Side-chain substitutions in a minibinder against a DUF3310 protein

The target is a DUF3310 domain-containing protein, with this sequence: MNYKFKEKIILDDVMKYIDNTYGGHYAQSQRQSTENIIDQGHGDGFCMGNIMKYTQRYGKKEGKNKADLMKVIHYAVIQLSQDHYKEEERPLGSVMSEKLNNN

The starting binder has this sequence: MNDYNIDVSIVPDSFLLSSDGLYLLDVELKPKGAPDDYPPAEINLAYDGKSGKWWVFIFEKYAIETFMKLPPEVLKEIKAKAKEAIANR

A model of the two together, with the target as the first chain:
């Protein structure tokens, strides 16, 4: 199927962006922080709030930054996951968030 | 980055209060005296004023490494500046 707006190419790049975000030494802490904030009852506020924040930021900080749109898409995926694709919950702590809280 | 030689700044257009009372804001970290074009380490914060709990989100490896090396005094400054920005809204 031919996609006029390059939907398949763009969505493949979104997956690579998300994979890179979760790559590296501290990637698990990022996922755990997201899971924890959702488990604390902030899932909607966190996801929808960040969608709004990065939409408002687009075109201002460093211009039309592709990464801001990648974040918007990523948070929309997380919202879909918690509302429509929820399977099993695991409350986890985050090393980065615990570092800030404990100091 | 090293001990106390860090500039902490709140990104002005990054603030949002969610419908359930969660404060969302971004912080930039730069070495003091760095050139204006020095790429800052960006830290994305969520704060719940009721519980006093913070969440940290960092999307770049350099920024993660910077954050994990910060001494307690800089971490306290980050929280203090974030709370000041919240209070001034």

All structures and binding changes described here are computational predictions, not experimental observations.

The first mutant, I64A+K79R, ranks better than the starting design. The binder's loop residue Ile64 lies against target Tyr26 and Met96, and the smaller alanine keeps only Tyr26. In the binder's helix, Arg79 does what lysine did, touching target Leu100 and hydrogen bonding to the backbone of Leu100 and Asn103. These contacts do not explain the gain. Both substitutions are carried forward in the running best.

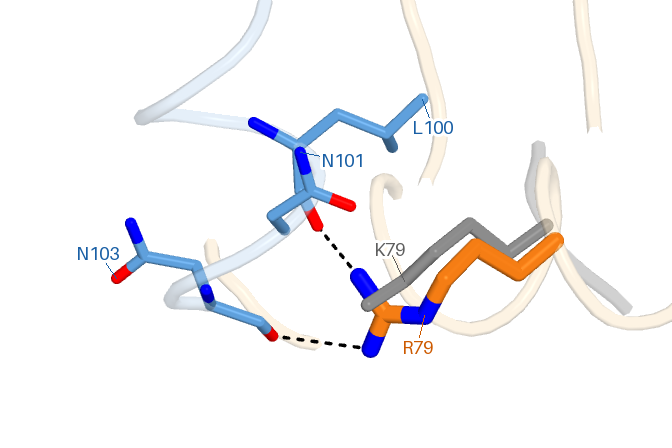
K79R near target Leu100, Asn101 and Asn103, with the old side chain gray, the new one orange and target residues blue. These views use one predicted model apiece and draw its polar contacts as dashes; the discussion ignores those that don't recur across predictions.

L24S+F67Y is predicted to impair binding greatly, and no reliable complex emerges. Leu24, on the binder's third strand, covers target Gly49 and Asn50, while binder loop residue Phe67 touches target Met96 and Lys99. Glycine leaves room on a helix surface that leucine can fill and a small, polar serine probably cannot, though the tyrosine may share the blame.

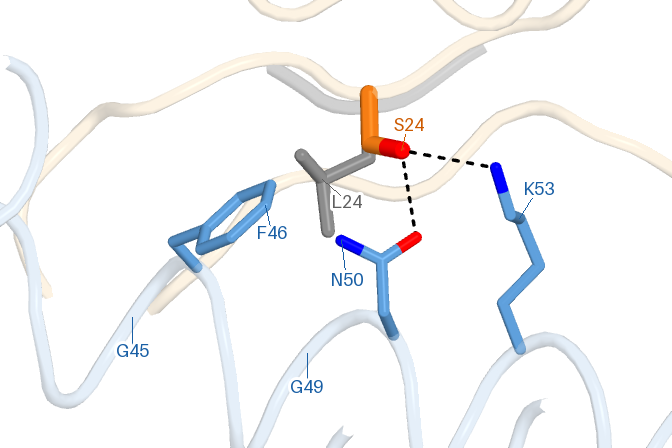
L24S with target Gly45, Phe46, Gly49, Asn50 and Lys53.

D26G+M68L ranks worse than the running best, and its placement on the target is uncertain. Asp26, also on the binder's third strand, forms salt bridges with target Lys53 and Arg57, and binder Met68 contacts target Tyr26, Met96 and Lys99. Glycine removes the charge and tends to destabilize strands, which makes it a plausible cause, but the two substitutions cannot be separated.

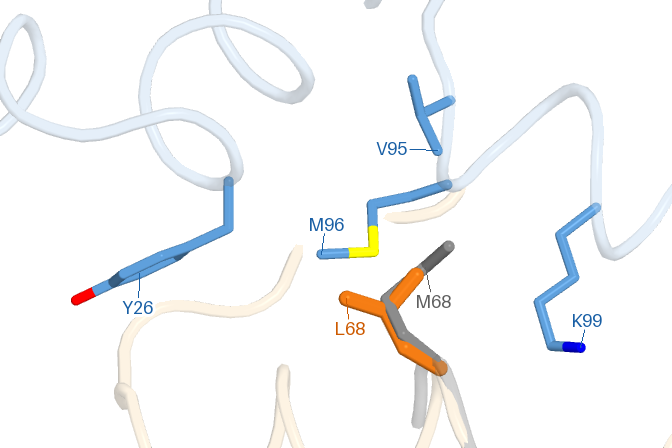
M68L with target Tyr26, Val95, Met96 and Lys99.

D48H+W54F+W55I is expected to reduce affinity sharply and yields no trustworthy structure of the complex. In the running best, binder Asp48 hydrogen bonds to target His42, and binder Trp54 rests on target Leu100 and Asn101. Trp55, on the binder's fifth strand, spans target Ser33, Ile37, Gln40 and His42 and hydrogen bonds to Asn36. Any of these interactions could be the costly one to disturb.

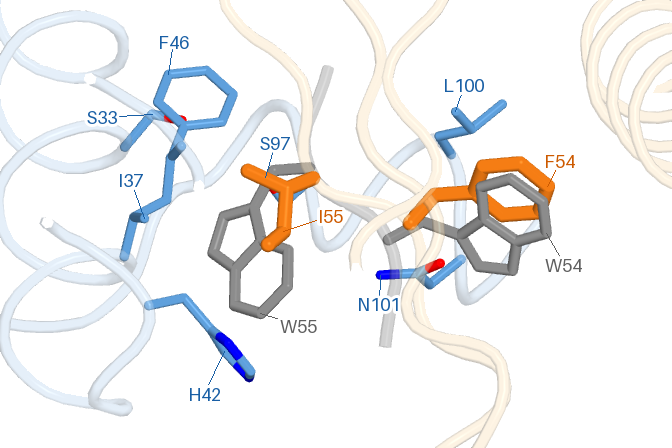
W55I and W54F with target Ser33, Ile37, His42, Phe46, Leu100 and Asn101.

W55I alone also scores far below the running best, again without a dependable binding mode. This substitution is therefore sufficient for a large loss, although that does not show its two earlier companions to be harmless. Isoleucine is hydrophobic, but it has neither the broad ring of tryptophan nor a side-chain NH to offer target Asn36.

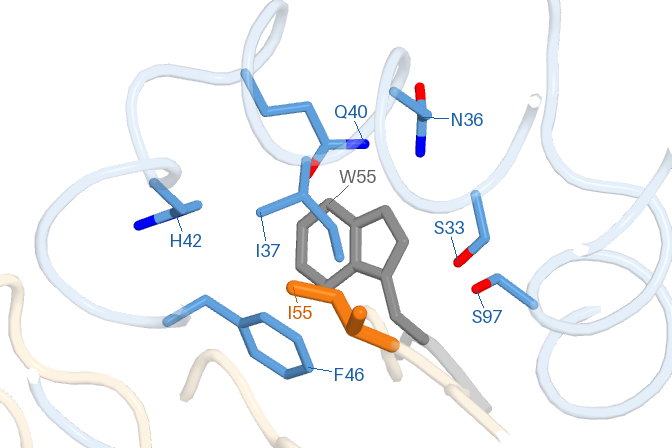
W55I with target Ser33, Asn36, Ile37, Gln40 and His42.

W55F is predicted to bind more weakly, though the drop is smaller than with isoleucine. Its docking is also uncertain. A flat aromatic ring may preserve some packing around target Ile37, but phenylalanine is smaller than tryptophan and cannot make the hydrogen bond. The running best keeps Trp55.

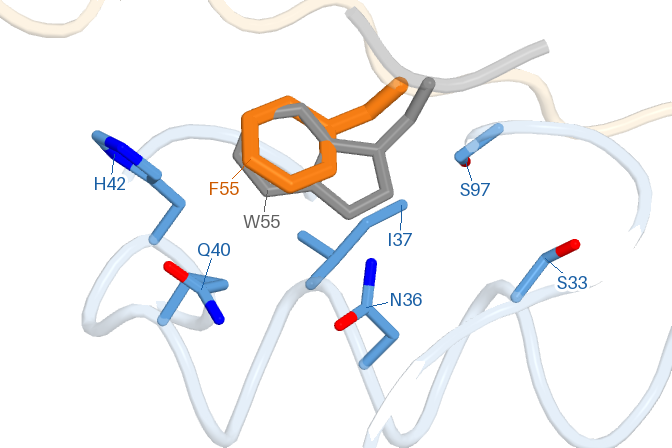
W55F with target Ser33, Asn36, Ile37, Gln40 and His42.

D20E ranks about level with the running best and is not kept. The binder's loop residue Asp20 hydrogen bonds to target His42. The longer glutamate instead bonds to the backbone of target Gly45 and touches target Asp44, bringing two negative charges together. Nearby, target Lys53 loses its packing with binder Leu16 and gains some with binder Asp26. The gains and losses appear to cancel.

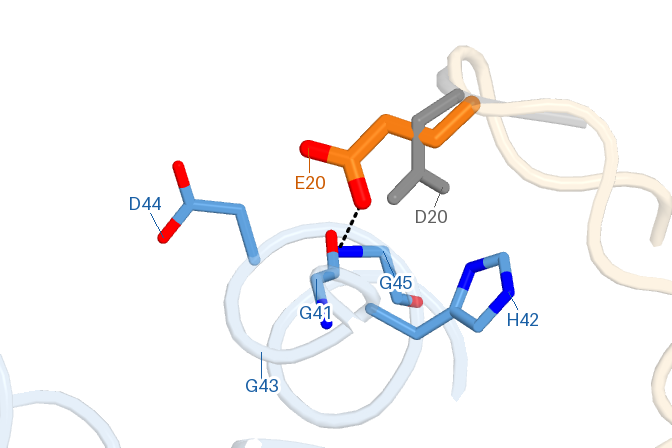
D20E with target His42, Asp44 and Gly45.

E42D+W55H+L75Q scores below the running best, with no well-defined complex. Glu42, on the binder's fourth strand, pairs with target Arg57 and Lys61, which a shorter aspartate may struggle to reach. Glutamine puts a polar group where binder Leu75 meets target Lys99, Leu100 and Asn103. Histidine at binder position 55 can hydrogen bond but covers less surface than tryptophan. The result fits a need for the large ring without isolating it.

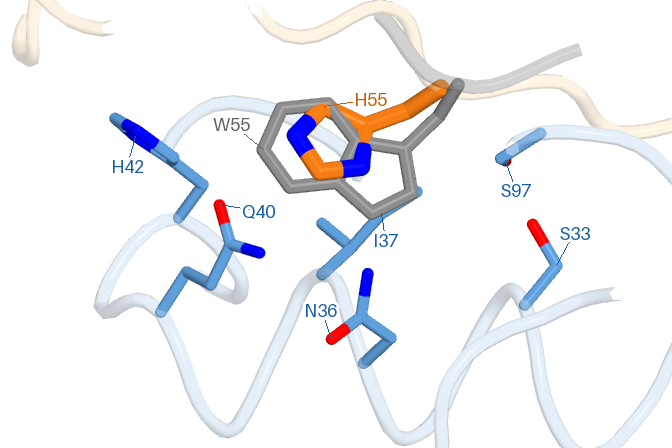
W55H with target Ser33, Asn36, Ile37, Gln40 and His42.

L24R is predicted to impair binding severely, and the binder no longer docks convincingly. This single substitution shows that binder position 24 matters in its own right. Arginine brings a long, charged side chain to the close fit over target Gly49 and Asn50, where it would probably be costly to bury and might be repelled by target Lys53.

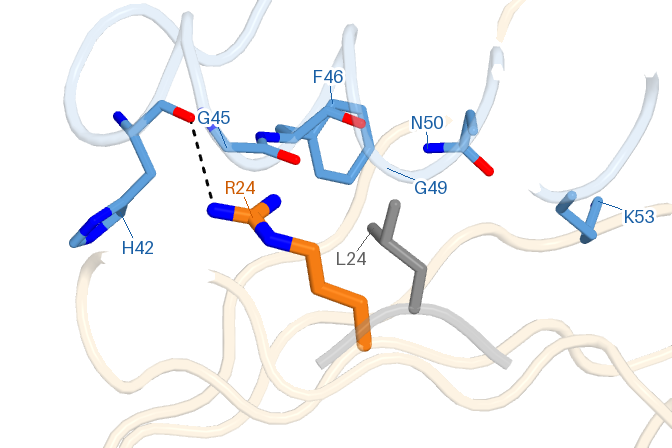
L24R with target Phe46, Gly49, Asn50 and Lys53.

S18N+L24F ranks far worse and also lacks a credible bound structure. Ser18, on the binder's second strand, sits against target Gly45, one helical turn from the Gly49 under binder Leu24. Both replacements add bulk, so crowding against the target helix is a reasonable inference, though either could be responsible.

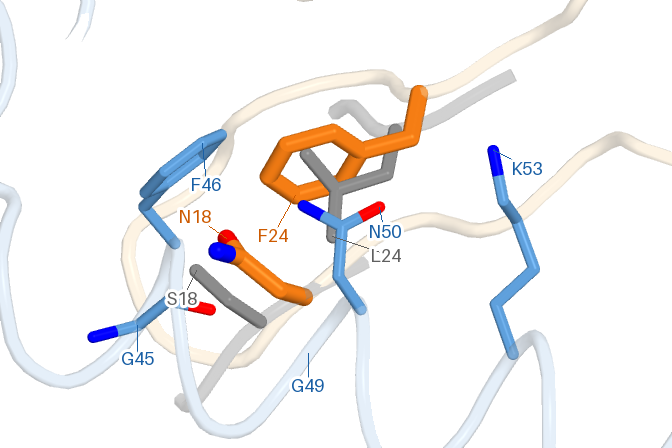
L24F and S18N with target Gly45, Phe46, Gly49 and Asn50.

V11I+F59E is expected to enhance affinity and becomes the running best. Phe59, on the binder's fifth strand, contacts target Thr21, Gln30 and Lys71. Glutamate replaces this packing with a salt bridge to Lys71 and a hydrogen bond to target Tyr17, and binder Glu42 now pairs with Lys71 too. The binder's loop residue Val11 rests on target Lys61, whereas isoleucine only grazes Lys61 and Arg57. Charge pairing is the likelier source of the gain, but it is not tested separately.

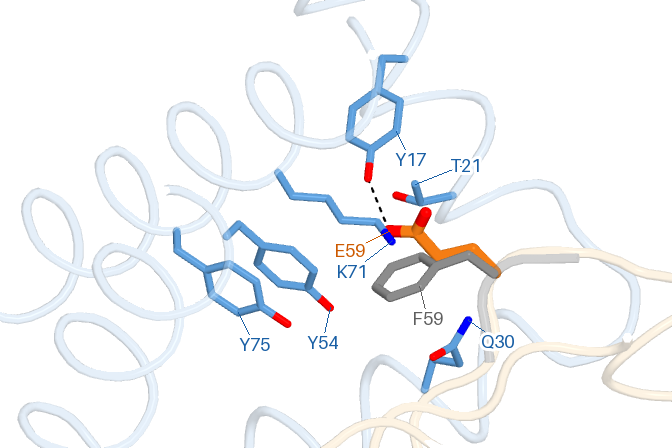
F59E with target Tyr17, Thr21, Gln30 and Lys71.

S18R+E65W is predicted to bind far more weakly, leaving the arrangement of the complex in doubt. The binder's loop residue Glu65 only brushes target His25 and Tyr26, while binder Ser18 lies directly on target Gly45. As with asparagine, a larger side chain at position 18 may simply not fit, although the bulky tryptophan could also contribute.

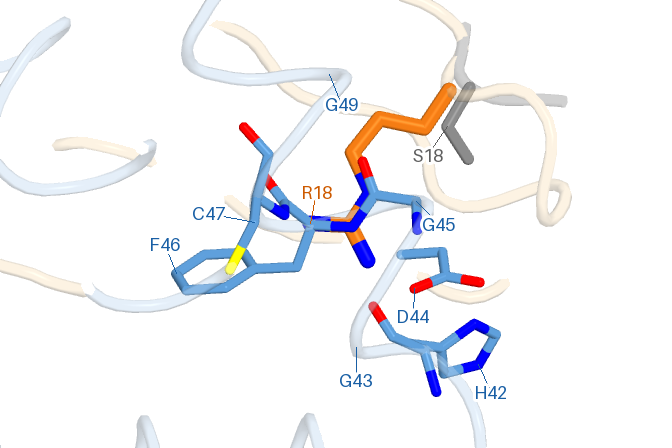
S18R, laid onto the earlier design's pose, with target His42, Asp44, Gly45 and Phe46.

I11V+F57D ranks worse than the running best. Restoring binder Val11 restores its contact with target Lys61. Phe57, on the binder's fifth strand, lies against target Ser33, Thr34 and Phe46, and aspartate keeps only Phe46 while adding a hydrogen bond to target Tyr75. Binder Leu22 and Trp55 also lose contact with target Ile37 and Ser33, respectively. One new hydrogen bond probably cannot pay for putting a charge into this largely hydrophobic cluster.

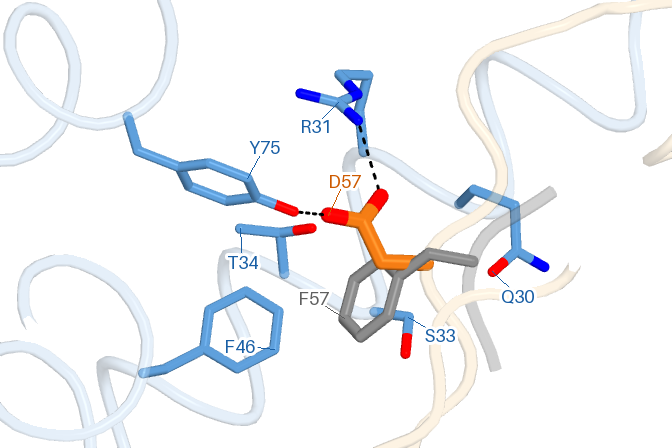
F57D with target Ser33, Thr34, Phe46 and Tyr75.

L22G+E65Q is expected to reduce affinity greatly, and no convincing complex is found. Leu22, on the binder's third strand, nestles among target Ile37, His42 and Phe46, whereas binder Glu65 hardly meets the target. Removing the leucine side chain would leave a cavity and could weaken the strand, so it is the more likely cause.

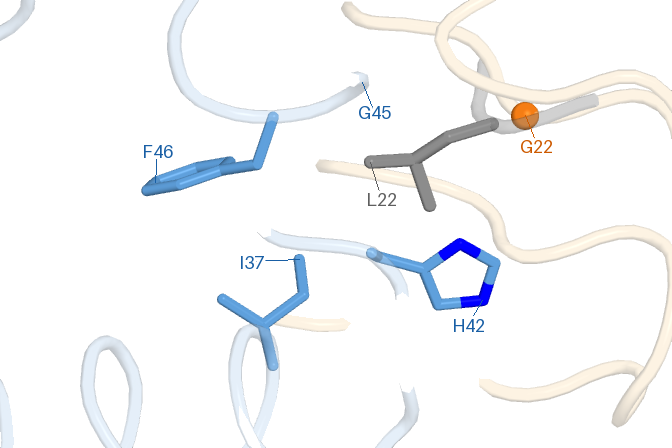
L22G, laid onto the earlier design's pose, with target Ile37, His42, Gly45 and Phe46.

E28D+K53S+E65Q scores above the running best and replaces it. Asp28, on the binder's third strand, retains the glutamate's salt bridge to target Lys61. Binder Ser53 gives up the lysine's hydrogen bond to target Asn36, and binder Gln65 has no lasting contact. Elsewhere, binder Leu24 gains target Phe46 and binder Glu60 bonds to the backbone of target Tyr26, while binder Glu59 loses target Tyr17. The gain may come from these indirect shifts and cannot be assigned to one substitution. Tolerance of E65Q here points further to L22G as the problem in the previous mutant.

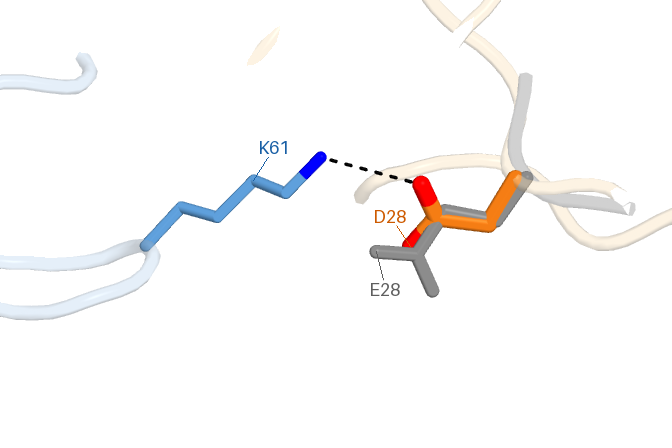
E28D with target Lys61.

V56H is predicted to improve binding and is carried forward. By this stage, position 56 on the binder's fifth strand only skims target Gln30, whether it holds valine or histidine. Binder Phe57 gains contact with target Ile37 as binder Leu22 loses it, and binder Lys61 forms a salt bridge with target Glu62. The histidine's own contacts offer no explanation, so its effect may be indirect.

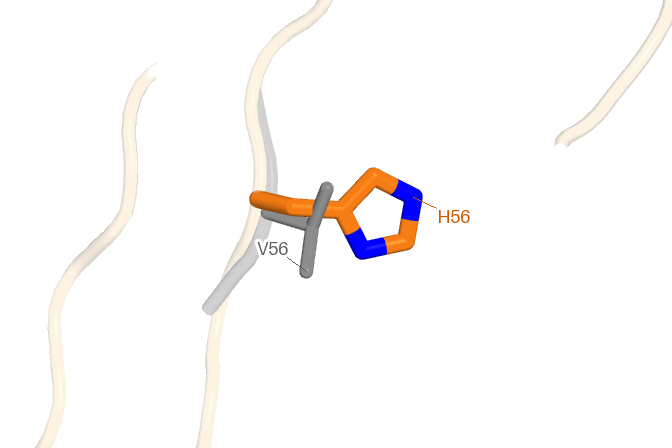
V56H, with no target residue close enough to be drawn.

D26E ranks far worse than the running best, despite preserving the charge. Binder Asp26 forms salt bridges with target Lys53 and Arg57. Glutamate still touches Lys53 but now pairs with Arg57 and Lys61. Several hydrogen bonds appear elsewhere, yet binder Ile11 loses target Lys61, and binder Asp13 loses target Gln56 and Lys60. One extra methylene seems to misplace the charge and unsettle the neighboring loop, so aspartate stays.

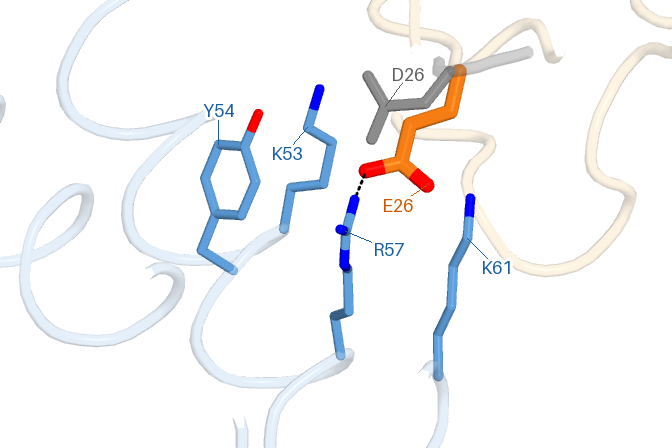
D26E with target Lys53, Tyr54, Arg57 and Lys61.

The best design overall is the one obtained with V56H, which carries V11I+E28D+K53S+V56H+F59E+I64A+E65Q+K79R. It ranks far better than the starting design, and its interface is predicted with confidence. Its sequence is: MNDYNIDVSIIPDSFLLSSDGLYLLDVDLKPKGAPDDYPPAEINLAYDGKSGSWWHFIEEKYAAQTFMKLPPEVLKEIRAKAKEAIANR

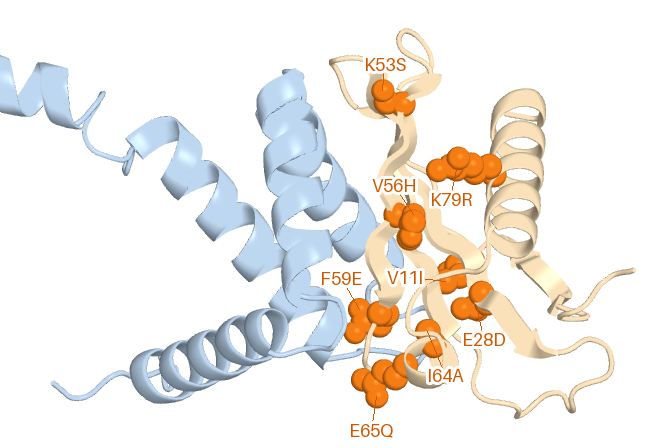
The whole final complex, with the target pale blue, the binder pale orange and side chains that differ from the start as orange spheres.

Against this target, the predictions favor a binder sheet with closely fitting side chains over the target's helices. Binder Trp55 supplies a large ring and a hydrogen bond around target Ser33, Asn36 and Ile37, and every smaller replacement ranks worse. Binder Leu24 covers target Phe46, Gly49 and Asn50, where a medium-sized aliphatic group appears to suit best. With less direct evidence, the predictions also favor hydrophobic Leu22 and Phe57 on the binder around target Phe46, and a small residue at binder position 18, opposite target Gly45.

Around this core, the predictions favor acidic binder residues facing the target's basic ones: Asp26 for Lys53 and Arg57, Asp28 for Lys61, Glu42 for Arg57 and Lys61, and Glu59 for Lys71. Length matters at binder position 26, whereas positions 20 and 28 appear to accept either acid. The starting contacts with the target's tail, from Met96 to Asn103, are absent from the final model and seem dispensable. The changes to avoid are those that shrink or charge the hydrophobic core, crowd the target's helical glycines, or remove or lengthen binder Asp26.